The target was general transcription and DNA repair factor IIH subunit TFB5, from Heterotrichida.

Target sequence: MVKKSEGIFICCDEPIKQYLRYLDQNHKFIIRDLGEGQLFIRQDAIKSVKEWVEEYLDQQTFRKPESANNFTN

Starting nanobody, numbered sequentially along the chain: QVQLVESGGGSVQAGGSLRLSCAASGSIDSNYMMGWFRQAPGKEREGVAALRLRDGSTYYANSVKGRFTVSLDNAKNTVYLQMNSLKPEDTALYYCAAAAPITSRGGGPYAYPYWGQGTQVTVSA

All structures and binding outcomes here were computed by a model, not measured.

## Candidate 1: position 111

Changing alanine 111 to serine presumably made the binder inferior to the reference, the best design so far and at this point the starting nanobody. In the binder's CDR3 loop, Ala111 had rested against target Ile8, whereas the serine variant could not be placed with confidence. A hydroxyl probably suited this hydrocarbon neighbour less well than a plain methyl group.

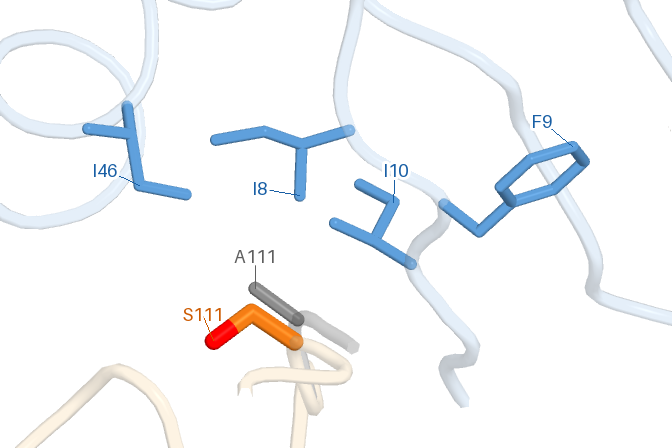
Alanine 111 to serine near target Ile8 and Phe9, with the old side chain gray, the new one orange and target residues blue. Only one of the repeated predictions is pictured each time, with dashes for its possible hydrogen bonds; some don't hold up in repeat predictions, and the text doesn't count them.

## Candidate 2: position 110

With tyrosine 110 changed to isoleucine, the model expected the target to be held more weakly. Tyr110 of CDR3 had formed a backbone-to-backbone hydrogen bond with Cys11, on a target strand. Isoleucine retained the necessary backbone atoms but gave no reliable pose, suggesting that the side chain mattered too.

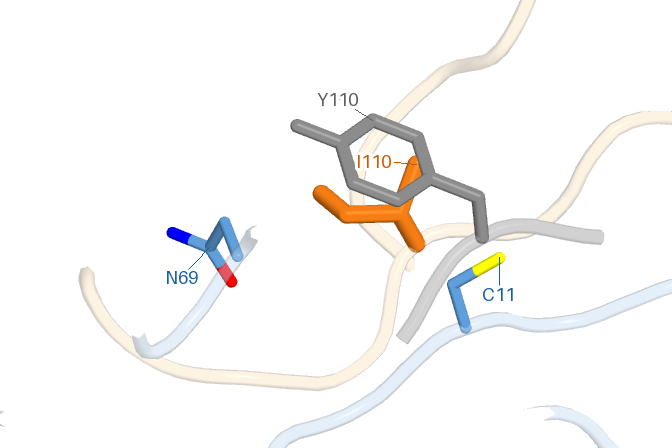
Tyrosine 110 to isoleucine, with target Cys11 and Asn69.

## Candidate 3: position 110

The tyrosine 110 to glycine variant behaved in the model as a severely compromised binder. Its placement was uncertain. Removing the side chain may have loosened the stretch of CDR3 that paired with target Cys11.

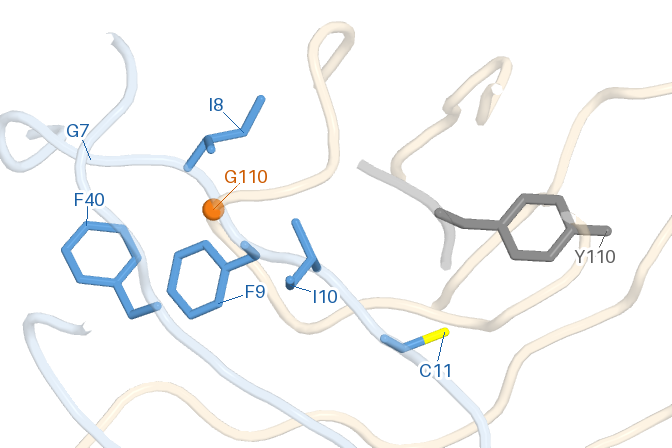
Tyrosine 110 to glycine, laid onto the earlier pose, with target Phe9, Ile10 and Cys11.

## Candidate 4: position 110

On changing tyrosine 110 to histidine, predicted binding dropped sharply. Again no dependable pose emerged to show the pairing with target Cys11. Histidine's smaller, more polar ring evidently could not replace tyrosine's, which may have supported the loop's shape.

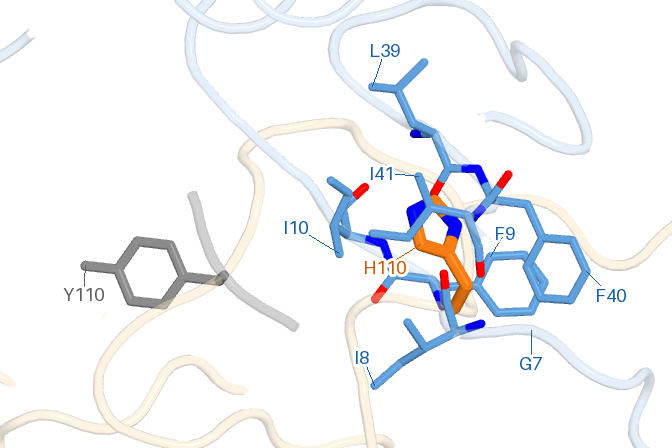
Tyrosine 110 to histidine, laid onto the earlier pose, with target Ile8, Phe9 and Phe40.

## Candidate 5: position 108

Predicted affinity for glycine 108 to proline showed a steep decline from the reference. Gly108 of CDR3 had only grazed target Ile16 and Val53, and the variant had no trustworthy placement. Proline restricts the backbone and removes its amide hydrogen, which may have distorted the loop just ahead of Pro109.

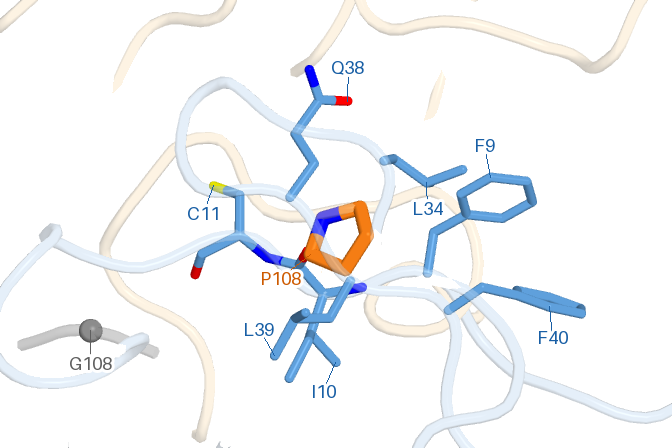
Glycine 108 to proline, laid onto the earlier pose, with target Phe9, Ile10 and Cys11.

## Candidate 6: position 33

For binding the target, methionine 33 to valine was predicted to be far superior to the reference. Met33 of CDR1 had brushed target Cys11; in a shifted pose, Val33 lay against Phe71 near the target's C-terminus. The shorter hydrophobic side chain perhaps let the binder settle more snugly, though this contact alone hardly explained so large a gain. Val33 was carried forward in the new reference.

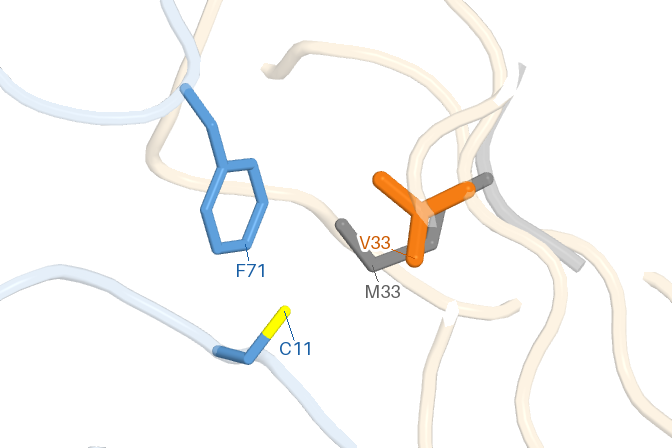
Methionine 33 to valine, with target Cys11 and Phe71.

## Candidate 7: position 109

Were proline 109 changed to phenylalanine, the target would be held far more weakly, by prediction. Pro109 of CDR3 had sat against target Cys12, Ile16 and Val53. Phenylalanine kept the latter two and reached Ile10 and Val49, but the pose moved. Binder Arg52 gained a salt bridge and Gly108 a backbone hydrogen bond, both with target Asp13, while binder Asn62 lost its hold on target Glu36. The new contacts apparently could not replace proline's compact fit and rigidity.

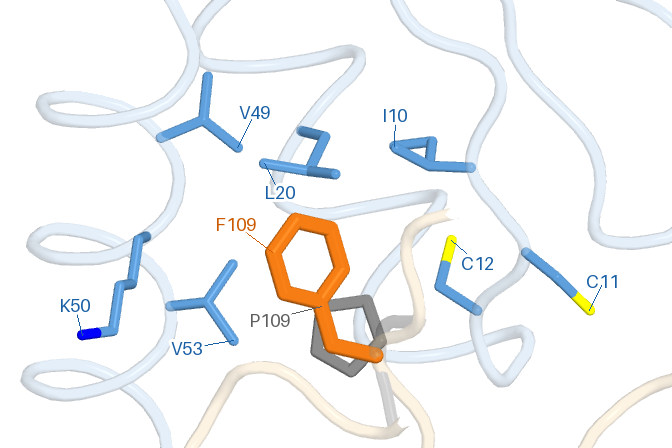
Proline 109 to phenylalanine, with target Ile10, Cys12, Val49 and Val53.

## Candidate 8: position 52

The arginine 52 to histidine variant was modelled as a compromised binder. Arg52 of CDR2 had lightly touched target Asn69 and Phe71, whereas the shorter histidine made no lasting contact. The pose shifted and binder Asn62 lost its backbone hydrogen bond to target Glu36, so the cost may have been partly indirect.

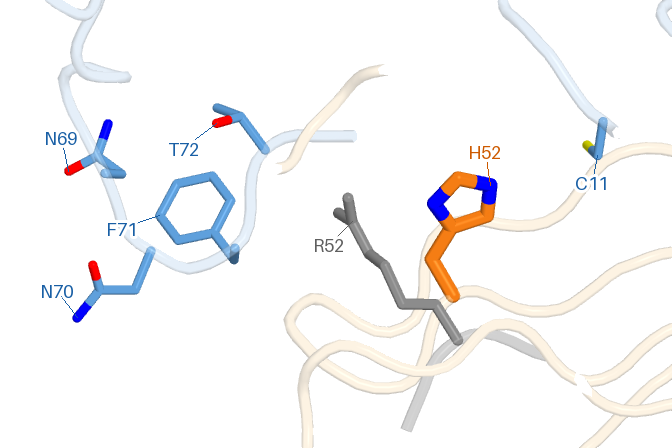
Arginine 52 to histidine, with target Asn69, Asn70 and Phe71.

## Candidate 9: position 107

After changing glycine 107 to threonine, binding held about steady, per the model. Neither residue engaged the target consistently, so this CDR3 position seemed to have room for a small side chain without profiting from it. The reference kept glycine.

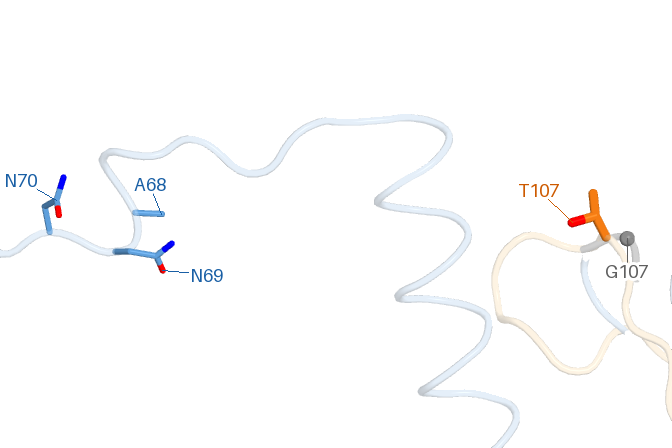
Glycine 107 to threonine, with target Ala68, Asn69 and Asn70.

## Candidate 10: position 102

Computed affinity for isoleucine 102 to leucine marked a decline from the reference. Ile102 of CDR3 had nestled against target strand residue Ile10 and helical Ile46, Val49 and Lys50. Leucine only skimmed the last three, the pose moved, and the backbone hydrogen bond from binder Asn62 to target Glu36 disappeared. Since the two side chains are isomers, the position of the branch probably governed the fit.

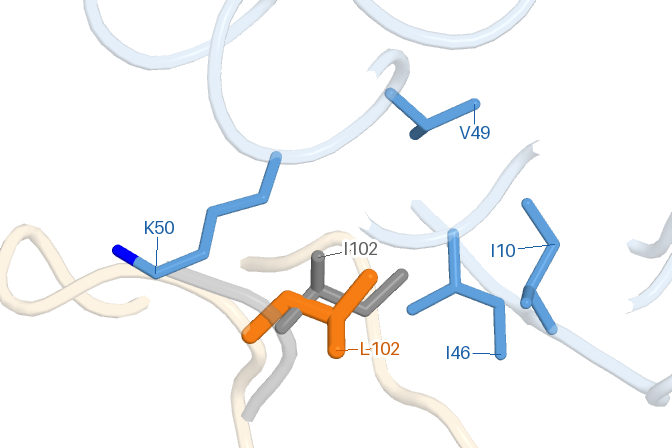
Isoleucine 102 to leucine, with target Ile10, Ile46, Val49 and Lys50.

## Candidate 11: position 54

In terms of binding, arginine 54 to glutamine presumably left the binder on par with the reference. Although the pose shifted, neither side chain at this CDR2 position had a persistent target partner, so the positive charge appeared dispensable. The substitution was not retained.

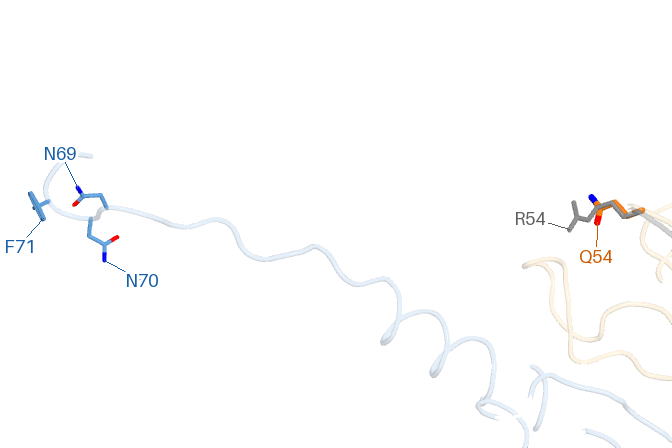
Arginine 54 to glutamine, with target Asn69, Asn70 and Phe71.

## Candidate 12: position 111

Adopting alanine 111 to methionine was expected to weaken the hold on the target greatly. Alanine's contact with target Ile8 gave way to an unresolved placement. Taken with the serine result, this suggested a tight site that wanted a side chain both small and nonpolar.

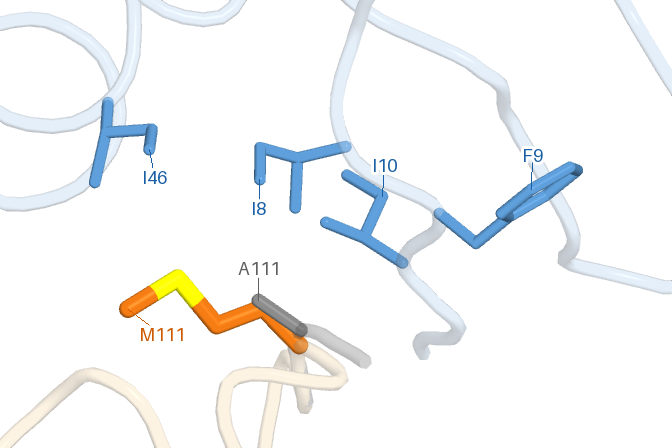
Alanine 111 to methionine, with target Ile8, Phe9, Ile10 and Ile46.

## Candidate 13: position 108

The glycine 108 to threonine variant behaved computationally as roughly equivalent to the reference. Gly108 had by then only brushed target Asn70, while threonine leaned on Cys12 and Asp13. However, the pose shifted, and binder Asn62 lost its packing and backbone hydrogen bond with target Glu36. Gain and loss may have cancelled, and the substitution was not kept.

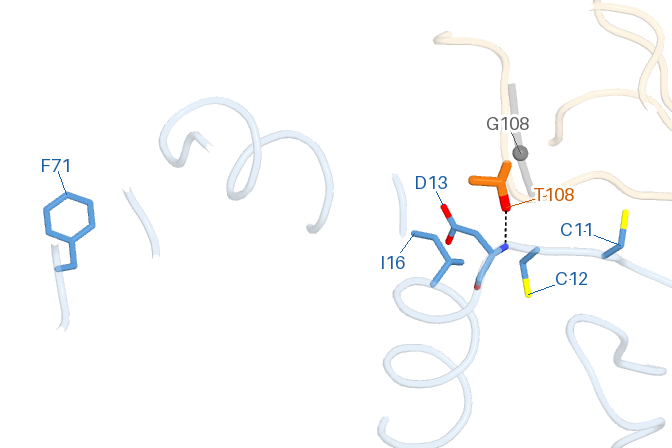
Glycine 108 to threonine, with target Cys11, Cys12 and Asp13.

## Candidate 14: position 108

On changing glycine 108 to tyrosine, predicted binding rose. In place of glycine's glancing touch on target Asn70, the ring covered Cys11, Cys12 and Asp13, where the strand ran into a loop. Binder Pro109 gave up packing on target Cys12, and binder Tyr112 on target Cys11, but the broad aromatic face apparently more than compensated. Tyr108 joined Val33 in the reference.

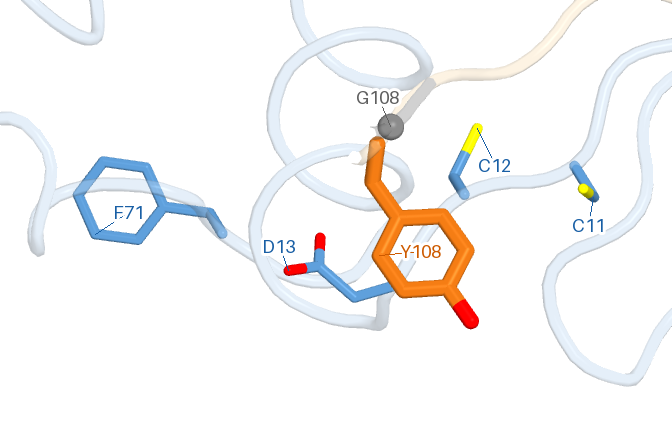
Glycine 108 to tyrosine, with target Cys11, Cys12, Asp13 and Phe71.

## Candidate 15: position 113

Modelled affinity for proline 113 to phenylalanine showed an improvement over the reference. Pro113, late in CDR3, had scarcely reached target Ile8, whereas phenylalanine lay against it, plausibly burying more hydrophobic surface. Binder Arg105 also gained a hydrogen bond to target Thr61. Phe113 was carried into the reference.

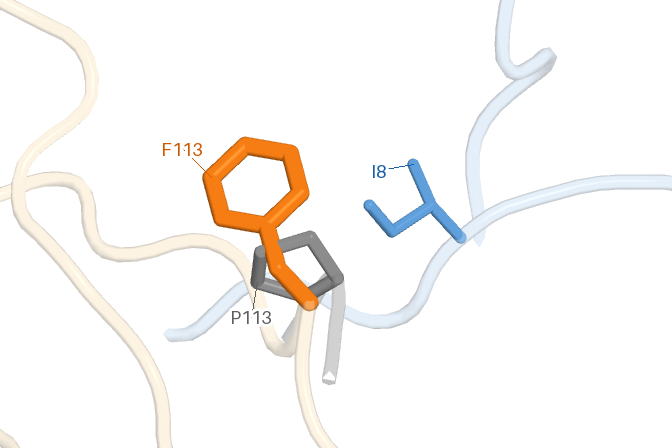
Proline 113 to phenylalanine, with target Ile8.

## Candidate 16: position 112

As a binder, the tyrosine 112 to lysine variant was predicted to be far inferior to the reference. Tyr112 of CDR3 had both stacked against target Phe9 and hydrogen-bonded to it, backbone to backbone. Lysine yielded no credible pose, and a flexible, charged chain was probably a poor partner for that aromatic surface.

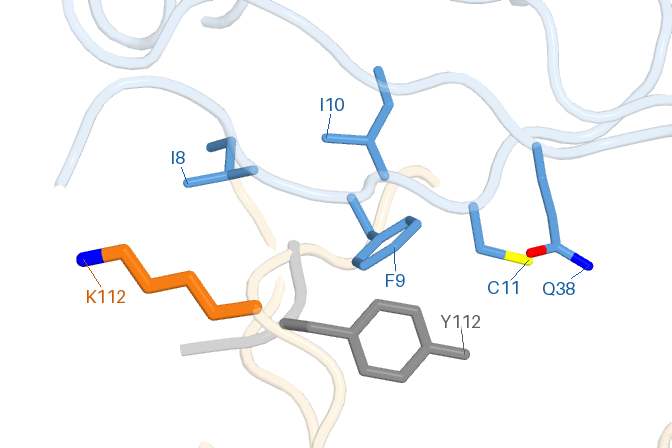
Tyrosine 112 to lysine, with target Ile8, Phe9, Cys11 and Gln38.

## Candidate 17: position 112

With tyrosine 112 changed to arginine, the model expected a much weaker hold on the target. Arginine's flat guanidinium group can lie against aromatic rings, yet no secure placement was found. As with lysine, charge seemed unable to replace the ring beside target Phe9.

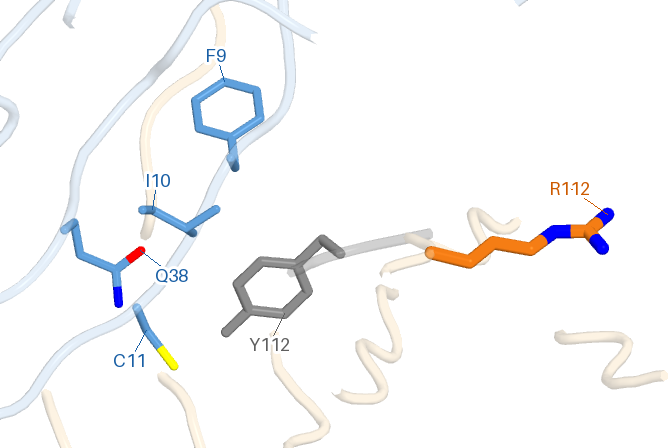
Tyrosine 112 to arginine, laid onto the earlier pose, with target Phe9, Cys11 and Gln38.

## Candidate 18: position 112

The tyrosine 112 to asparagine variant behaved in the model as a badly compromised binder. Asn112 kept neither the packing nor the backbone bond with target Phe9, though binder Phe113 now met that residue. Binder Tyr59, Tyr110 and Ala111 lost their packing on target Glu36, Cys11 and Ile8, respectively. Since a neutral replacement also fared poorly, the missing ring was the likeliest common cause at this position.

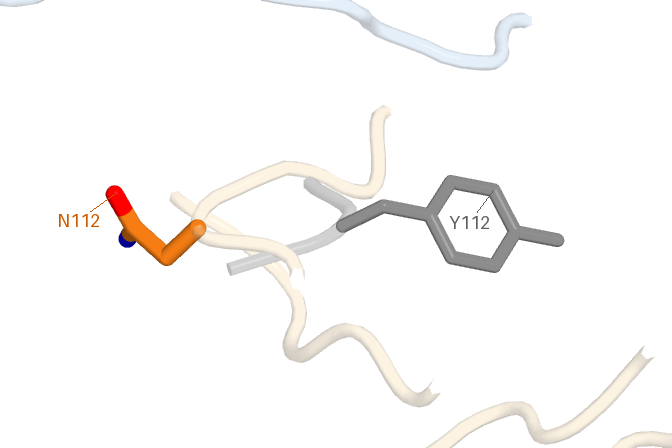
Tyrosine 112 to asparagine, with the old binder laid onto the new pose and no target residue near enough to draw.

## Candidate 19: position 108

After changing tyrosine 108 to phenylalanine, computed binding stayed about level. The ring still covered target Cys11, Cys12 and Asp13, implying that the hydroxyl added little. Binder Arg105 lost its hydrogen bond to target Thr61 without evident cost. The reference kept tyrosine.

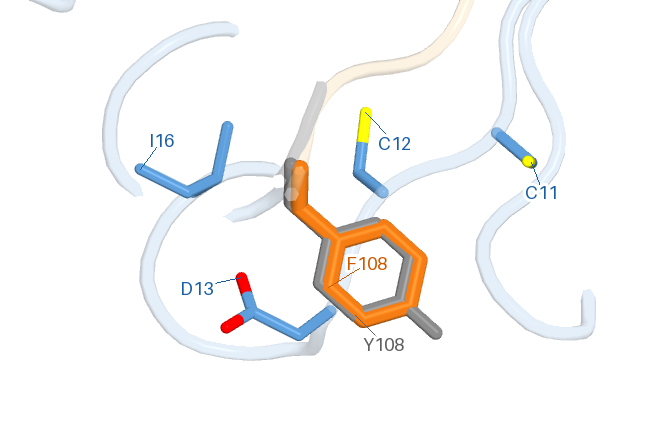
Tyrosine 108 to phenylalanine, with target Cys11, Cys12, Asp13 and Ile16.

## What the predictions favored

The best design combined methionine 33 to valine, glycine 108 to tyrosine and proline 113 to phenylalanine. It was predicted to bind far better than the starting nanobody, with a confidently modelled interface.

Final sequence: QVQLVESGGGSVQAGGSLRLSCAASGSIDSNYVMGWFRQAPGKEREGVAALRLRDGSTYYANSVKGRFTVSLDNAKNTVYLQMNSLKPEDTALYYCAAAAPITSRGGYPYAYFYWGQGTQVTVSA

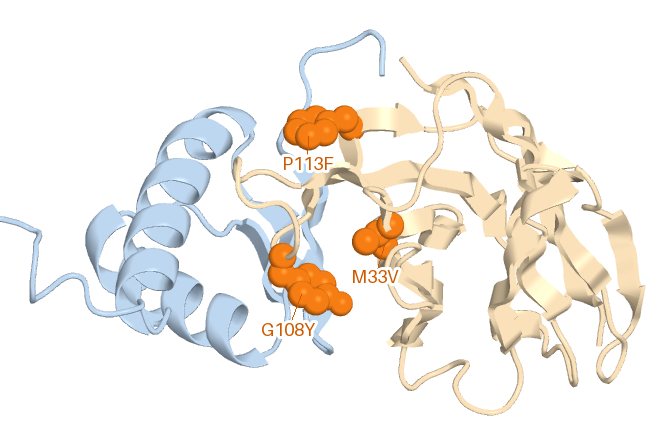
The whole final complex, with the target pale blue, the binder pale orange and side chains that differ from the start as orange spheres.

The predictions favored a binder that paired with and covered the target strand from Ile8 to Cys12. Binder Tyr110 and Tyr112 made the backbone bonds to target Cys11 and Phe9, and every replacement tried for either lowered predicted binding. Framework Phe37, Arg45 and Trp115 also gathered around target Phe9. The strand's flanks rewarded aromatic rings, with tyrosine or phenylalanine at binder position 108 and phenylalanine at 113. Compact nonpolar residues suited binder positions 111, against target Ile8, and 33, where valine finally rested on target Cys11.

The target's helices favored the specific shapes of binder Ile102, against Ile46 and Lys50, and binder Pro109, against Ile16 and Val53. Polar contacts completed the interface but were never varied directly: binder Ser104 hydrogen-bonded to target Glu54, while binder Arg105 and Glu44 formed salt bridges with target Asp58 and Arg32, respectively.

On the binder, the predictions argued against proline at 108, a large ring at 109, leucine at 102, histidine at 52, added bulk or polarity at 111, and giving up either tyrosine at 110 or 112. Positions 54 and 107 each tolerated a substitution with no predicted benefit.